# Mutations in a minibinder against ADR293C-Ap

The target is ADR293C-Ap from Saccharomycetaceae.

Target sequence: MSAAVQRIKAKEDKLKALKSQCEELDAKYNHLCSKFGIELTPQALNEQNIKKLKLYNELRDTGLRMVQVVADEKQCRLKDVFDEMGFEMND

Starting binder: QDDKDLLKIIKMLIKLLKKFAKKSDPKTKKYLKMLAKLLEALYKIMKKNGSESKKIKEIIKLFIPQIIKLLSKMSGGDPDAEIILKYLEKIIQ

In silico complex, binder last:
Amino acid sequence: MSAAVQRIKAKEDKLKALKSQCEELDAKYNHLCSKFGIELTPQALNEQNIKKLKLYNELRDTGLRMVQVVADEKQCRLKDVFDEMGFEMND
Amino acid sequence: QDDKDLLKIIKMLIKLLKKFAKKSDPKTKKYLKMLAKLLEALYKIMKKNGSESKKIKEIIKLFIPQIIKLLSKMSGGDPDAEIILKYLEKIIQ
Repeated sequence: MSAAVQRIKAKEDKLKALKSQCEELDAKYNHLCSKFGIELTPQALNEQNIKKLKLYNELRDTGLRMVQVVADEKQCRLKDVFDEMGFEMND
Repeated sequence: QDDKDLLKIIKMLIKLLKKFAKKSDPKTKKYLKMLAKLLEALYKIMKKNGSESKKIKEIIKLFIPQIIKLLSKMSGGDPDAEIILKYLEKIIQ
């Protein structure tokens, strides 16, 4: 059996072992989720968190752009607008 | 005519922003309340007479679609809010 064929077989065996480990971890994760009432897969939970972070950033950016417009119209500093509205600038 | 529609859109957006703020985490709630106050402030500036009113009106018209889009992303599970937001999207087109 050639050295190249032996390397291919070794990689295939390692891939099979890694796949089996992933399946075992998935099964353990799903079991724990059922036990604790978590309905989302790890991938779905991560996607949900990324979506929430993007939404928060869009809210913040939209708010800051509106603050700039108000400050420009009132000819005051951004800090002055935040103070008038009762919000802290350093978030 | 356009002014009446714009006023209606602004009032509905302020109500929705406050509604969603009540059910949001502290950081999101802060920015939803801020958007509501800023929209009200811009509306008050817009009600002044003259050419400055037209300029601020156009600026508000640029922010409205962005706010509607953001609220639409947050409206899942609230069928009344989804109906209102879809209606607002039609009006601004």

All structures and binding effects described here are computed, not measured.

## Step 1: L38→Q + A41→L

In the binder's second helix, L38 rests against target G63, M66, V67 and M85, while A41 grazes M85. Computed binding goes down, and the variant cannot be placed reliably. A polar amide probably suits this nonpolar patch poorly, though the larger L41 may also crowd it.

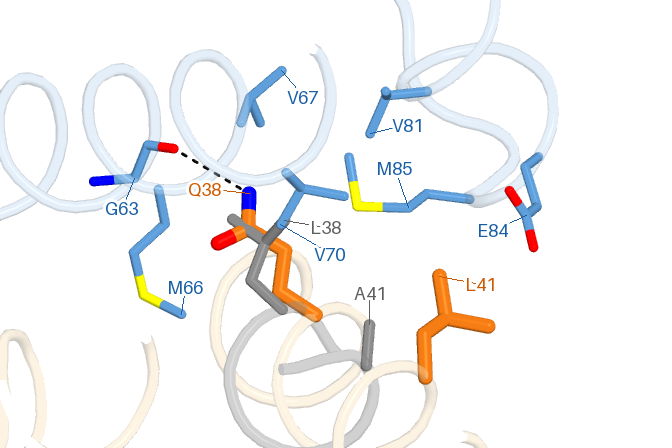
L38→Q + A41→L near target M66, V67 and M85, with old side chains gray, new ones orange and target residues blue. Only one of the repeated predictions is pictured each time, with dashes for its possible hydrogen bonds; only those that persist from model to model count as bonds in the text.

## Step 2: L35→A + L39→D + F63→Y

Binder L35 contacts target T62, and L39 contacts M66. F63, in the third helix, lies across target R65, M66 and V69. The combination is computed to be strongly unfavorable, leaving the binding mode uncertain. A charge beside the nonpolar M66 is one plausible cause.

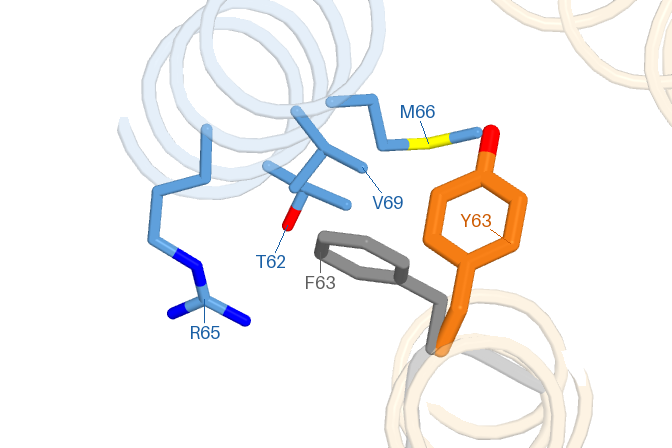
F63→Y, overlaid on the earlier design's pose, with target T62, R65, M66 and V69.

## Step 3: M34→T + L42→F + I67→F

Binder M34 touches target G63 and F87, L42 touches V70, and I67 touches M66. Computed binding falls sharply, and no dependable pose emerges. Two new rings may overfill the interface, while threonine lacks methionine's reach.

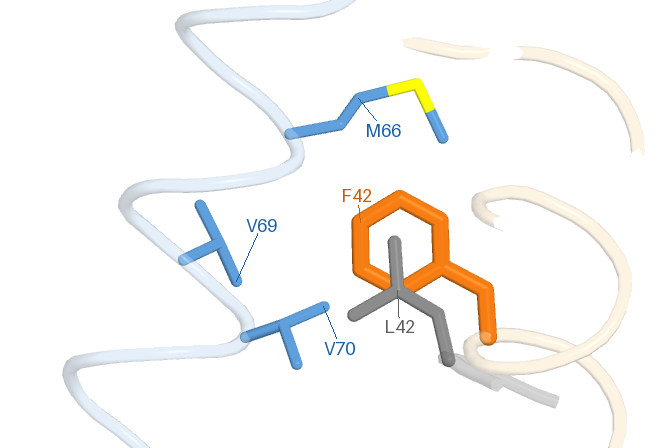
L42→F, overlaid on the earlier design's pose, with target M66, V69 and V70.

## Step 4: L38→V + K73→R

Binder L38 occupies the patch around target V67, and K73 touches target L55 and forms a salt bridge with E58. The pair is predicted to be harmless but no better, so it is not kept. Arginine preserves both interactions. Valine gives up target G63, which binder L35 picks up, suggesting that neighbors can compensate for a smaller residue here.

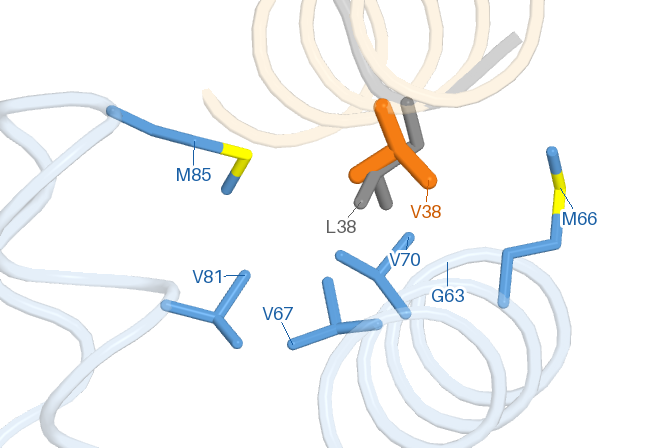
L38→V with target G63, M66, V67 and M85.

## Step 5: E52→Q + F63→Y + M74→L

Binder E52 sits in a loop without steady target contact, F63 covers target R65, M66 and V69, and M74 meets L55. The variant is inferior by the score and has no trustworthy pose. Tyrosine's hydroxyl may fit poorly, but it has not been tested alone.

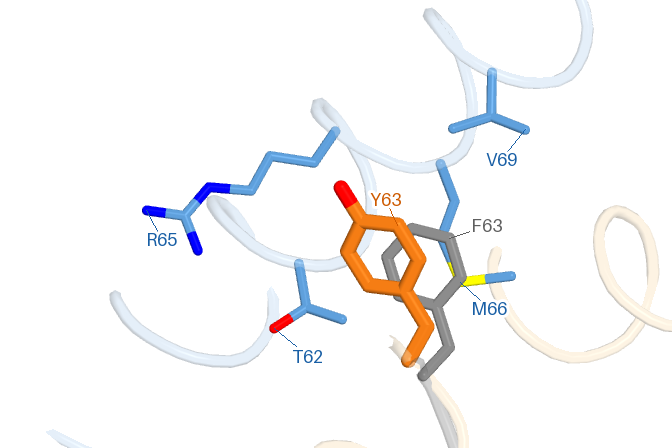
F63→Y with target T62, R65, M66 and V69.

## Step 6: F63→W + K73→N

These mutations replace the binder's ring over target M66 and its salt-bridge partner for E58. They are predicted to destabilize the complex severely, and its geometry is unresolved. Asparagine cannot supply the positive charge, and tryptophan may be an awkward shape for the site.

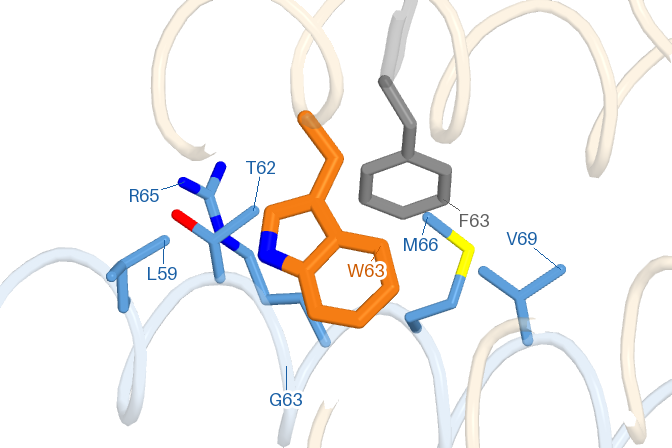
F63→W with target T62, R65, M66 and V69.

## Step 7: I56→L + I67→L

In the third helix, binder I56 contacts target E73 and I67 contacts M66. Computed binding is essentially unchanged, and the working design stays. L56 keeps its contact, whereas L67 leaves M66 and only brushes T62. Preserving size and hydrophobicity seems sufficient here.

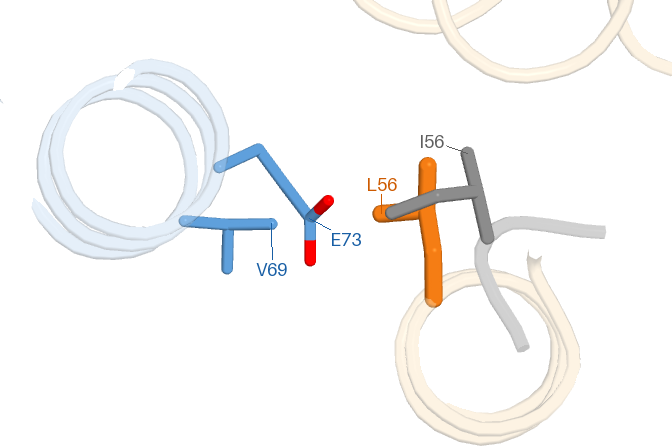
I56→L with target V69 and E73.

## Step 8: K33→V + L42→A + E52→Q

Binder K33 leans on target F87 and L42 on V70, while E52 has no steady partner. The set is computed to be neutral and is not adopted. V33 still reaches F87, but A42 loses its contact. Gains elsewhere, including binder Y31 with target L64 and M34 with V67, may offset the losses.

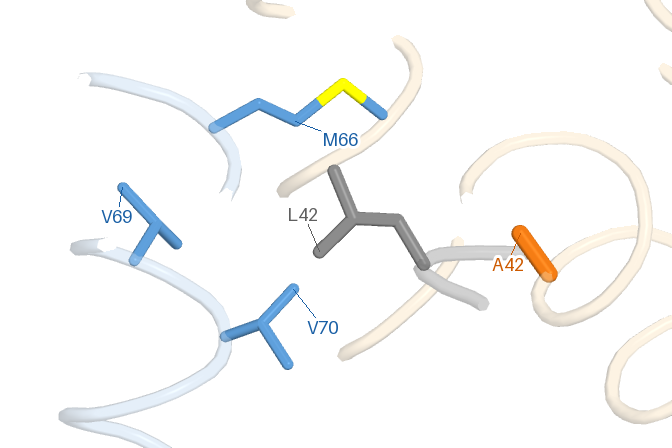
L42→A with target M66, V69 and V70.

## Step 9: L35→I + F63→Q + M74→A

Binder L35 meets target T62, F63 spans R65, M66 and V69, and M74 meets L55. The variant is level with the working design by the score and is set aside. I35 adds target M66, perhaps compensating for the faint contacts of Q63 and A74. An aromatic residue at binder position 63 therefore appears dispensable in this setting.

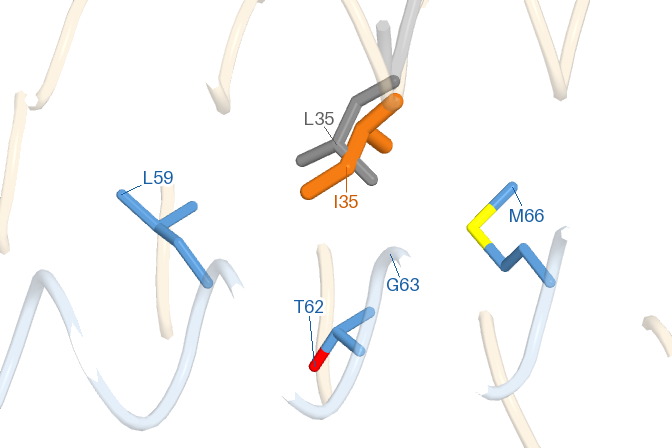
L35→I with target L59, T62, G63 and M66.

## Step 10: L35→I + I56→L

Binder L35 lies against target T62, and I56 against E73. Computed binding goes up, and this becomes the working design. I35 again adds target M66, L56 retains E73, and binder L38 gains V70. Fuller nonpolar coverage of the target helix is the likely benefit, although neither mutation is isolated.

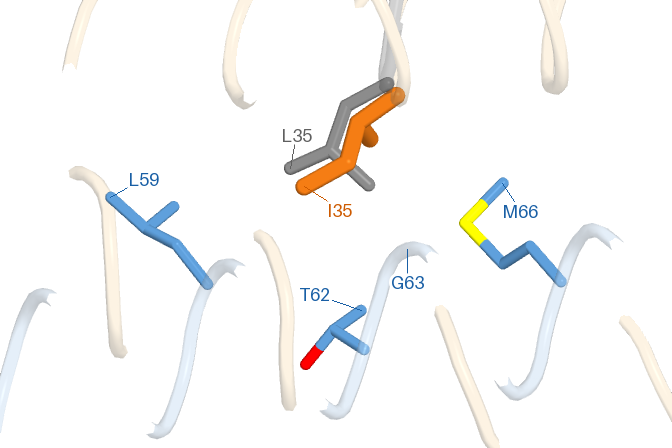
L35→I with target L59, T62, G63 and M66.

## Step 11: L38→K + Q66→I

Binder L38 now contacts target G63, M66, V67, V70 and M85, while Q66 skims T62 and R65. The pair is predicted to be very harmful, with no reliable placement. Burying lysine's charge among nonpolar side chains is probably costly.

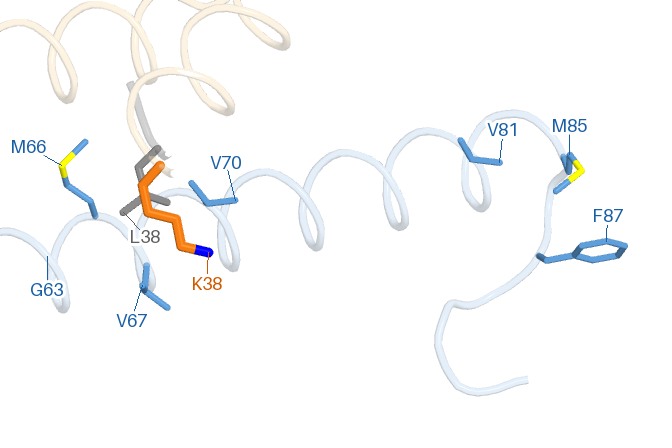
L38→K with target M66, V67, V70 and M85.

## Step 12: M34→F + L38→I + L70→A

Binder M34 touches target G63 and F87, L38 fills the neighboring patch, and L70 covers L55, E58 and L59. Computed binding drops steeply, and the pose is uncertain. A rigid ring at 34 may clash, and alanine at 70 would remove nonpolar surface. The share due to I38 is unknown.

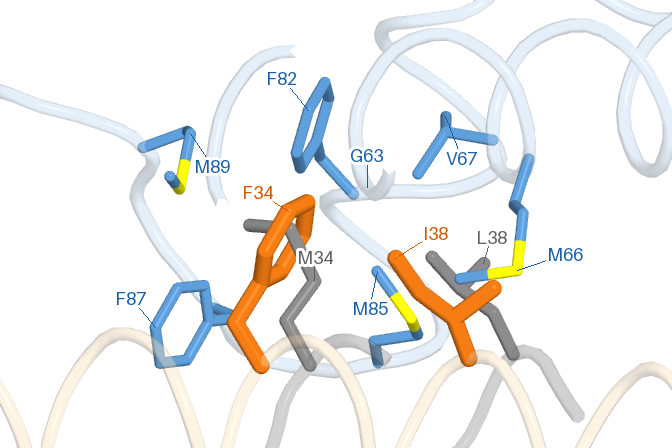
L38→I + M34→F with target G63, M66, V67, M85 and F87.

## Step 13: L32→M + I67→G

Binder L32 lightly contacts target L59, and I67 rests on M66. The variant is far inferior by the score and lacks a credible pose. Leucine was tolerated at 67, but glycine removes the side chain entirely and may loosen the helix.

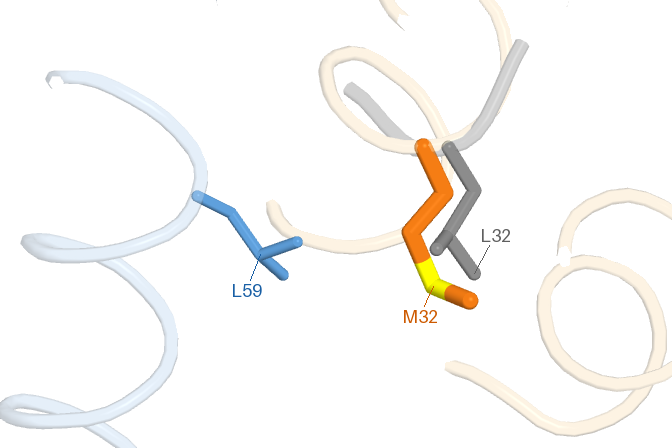
L32→M with target L59.

## Step 14: K30→H + L38→Y + F63→L

Binder K30 grazes target E88 and D91, while L38 and F63 both contact M66. The set is computed to be highly unfavorable, and its arrangement is unresolved. Tyrosine may be too bulky at 38. Losing the ring at 63 is a weaker explanation, since glutamine was tolerated there.

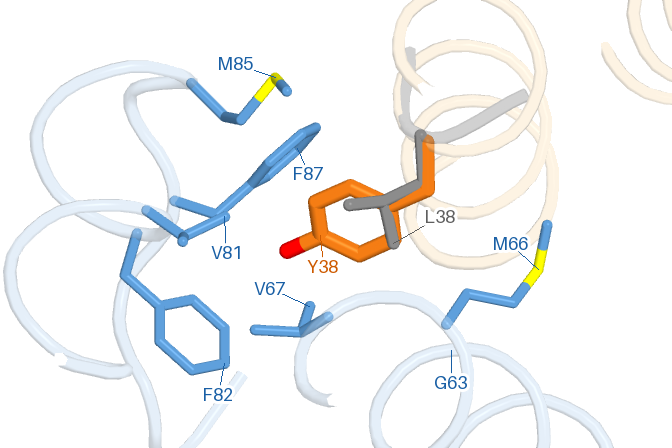
L38→Y with target G63, M66, V67 and M85.

## Step 15: D5→K + K27→I + M74→A

Binder D5, in the first helix, has no steady target contact. K27 lies against target Y56, and M74 against L55. The mutations are predicted to stabilize the complex and are carried forward. I27 keeps target Y56, which gains a hydrogen bond from binder D25 but loses contact with Y31. K5 has no steady partner, and A74 only brushes L55. Isoleucine may suit the tyrosine ring better than lysine, but credit cannot be divided.

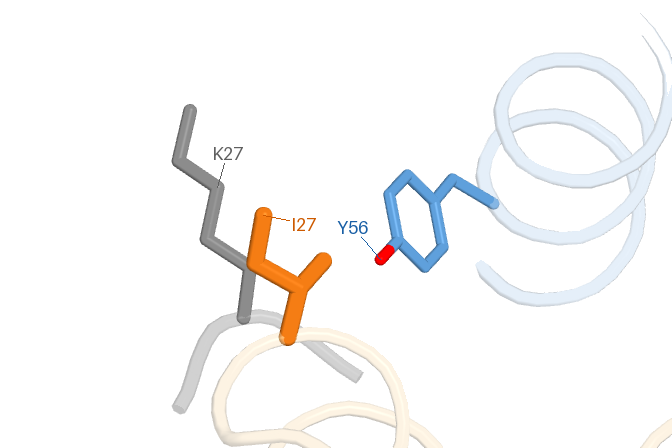
K27→I with target Y56.

## Step 16: K37→L + L38→A

Binder K37 hydrogen-bonds to the backbone of target M85 and touches F87. L38 contacts target G63, M66, V67, M85 and F87. The pair is predicted to be helpful and joins the working design. L37 lies against M85, and A38 keeps only M66 and V67. Binder K30 now reaches target F87 and M89, hydrogen-bonding to the M89 backbone. The small alanine may let the target's terminal loop settle closer while leucine takes over at M85.

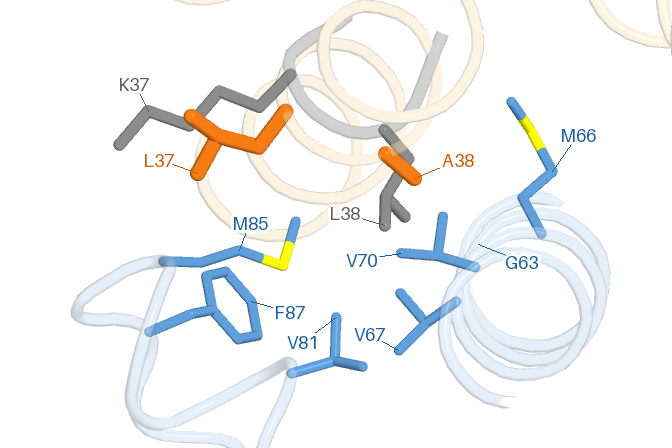
L38→A + K37→L with target M66, V67, M85 and F87.

## Step 17: I35→V + L56→A + L70→V

Binder I35 contacts target L59, T62 and M66, L56 contacts E73, and L70 contacts E58, L59 and T62. Computed binding goes down. V35 makes only glancing contacts, A56 has no steady partner, and binder V70 loses T62. The thinner packing apparently outweighs a salt bridge gained between binder K55 and target E73.

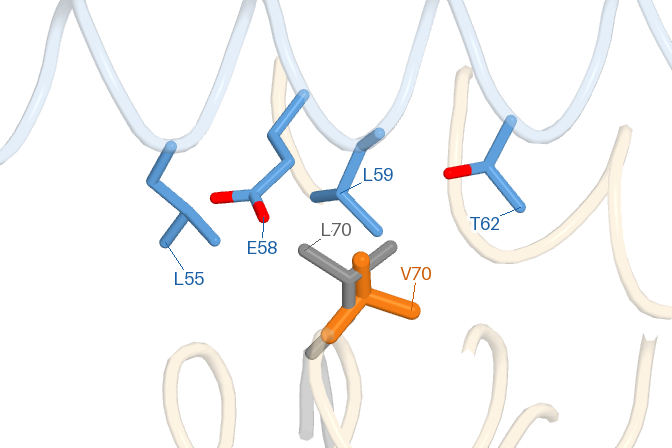
L70→V with target L55, E58, L59 and T62.

## Step 18: I27→Q + K73→E + K86→D

Binder I27 touches target Y56, K73 touches L55 and pairs with E58, and K86 has no steady target contact. The set is predicted to be harmful. Q27 retains Y56, but the binder's new E73 puts a negative charge beside target E58. Repulsion is a likely contributor, even though binder K69 takes over the salt bridge.

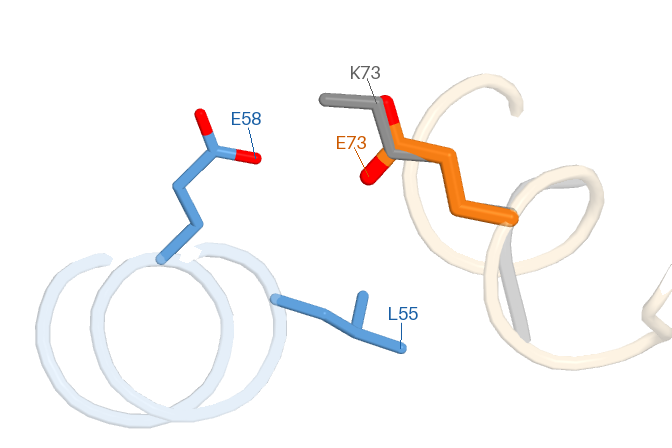
K73→E with target L55 and E58.

## Final design

The best design is that of step 16, which is far superior to the start by the score and has a confidently predicted interface. It carries D5→K + K27→I + L35→I + K37→L + A38 in place of L38, together with I56→L + M74→A.

Final binder: QDDKKLLKIIKMLIKLLKKFAKKSDPITKKYLKMIALALEALYKIMKKNGSESKKLKEIIKLFIPQIIKLLSKASGGDPDAEIILKYLEKIIQ

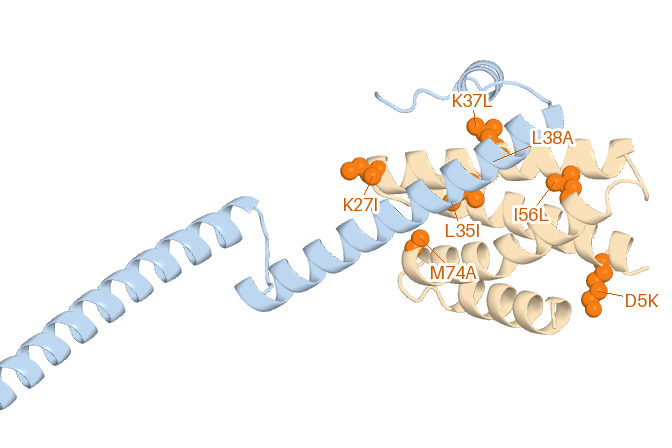
The final complex, with the target pale blue, the binder pale orange and side chains that differ from the start as orange spheres.

## What the target favors

The predictions favor aliphatic side chains along the target helix from L59 to V70, centered on M66. Binder I35, L39, I67 and L70 supply much of this surface, aided by F63, while flexible M34 reaches target V67, F82, F87 and M89. Position 38 does best as alanine, paired with leucine at 37 against target M85.

At the edges, the favored arrangement puts binder I27 and D25 against target Y56, K30 at the M89 backbone, L56 against E73, and lysine or arginine at binder position 73 beside target E58.

Every mutation was tested in combination, so the cautions are inferences. The predictions disfavor polar, charged or aromatic residues at binder position 38, added aromatic bulk at 34, 42, 63 or 67, aspartate at 39, glycine at 67, and an acid facing target E58. They also disfavor shortening positions 35, 56 and 70 together.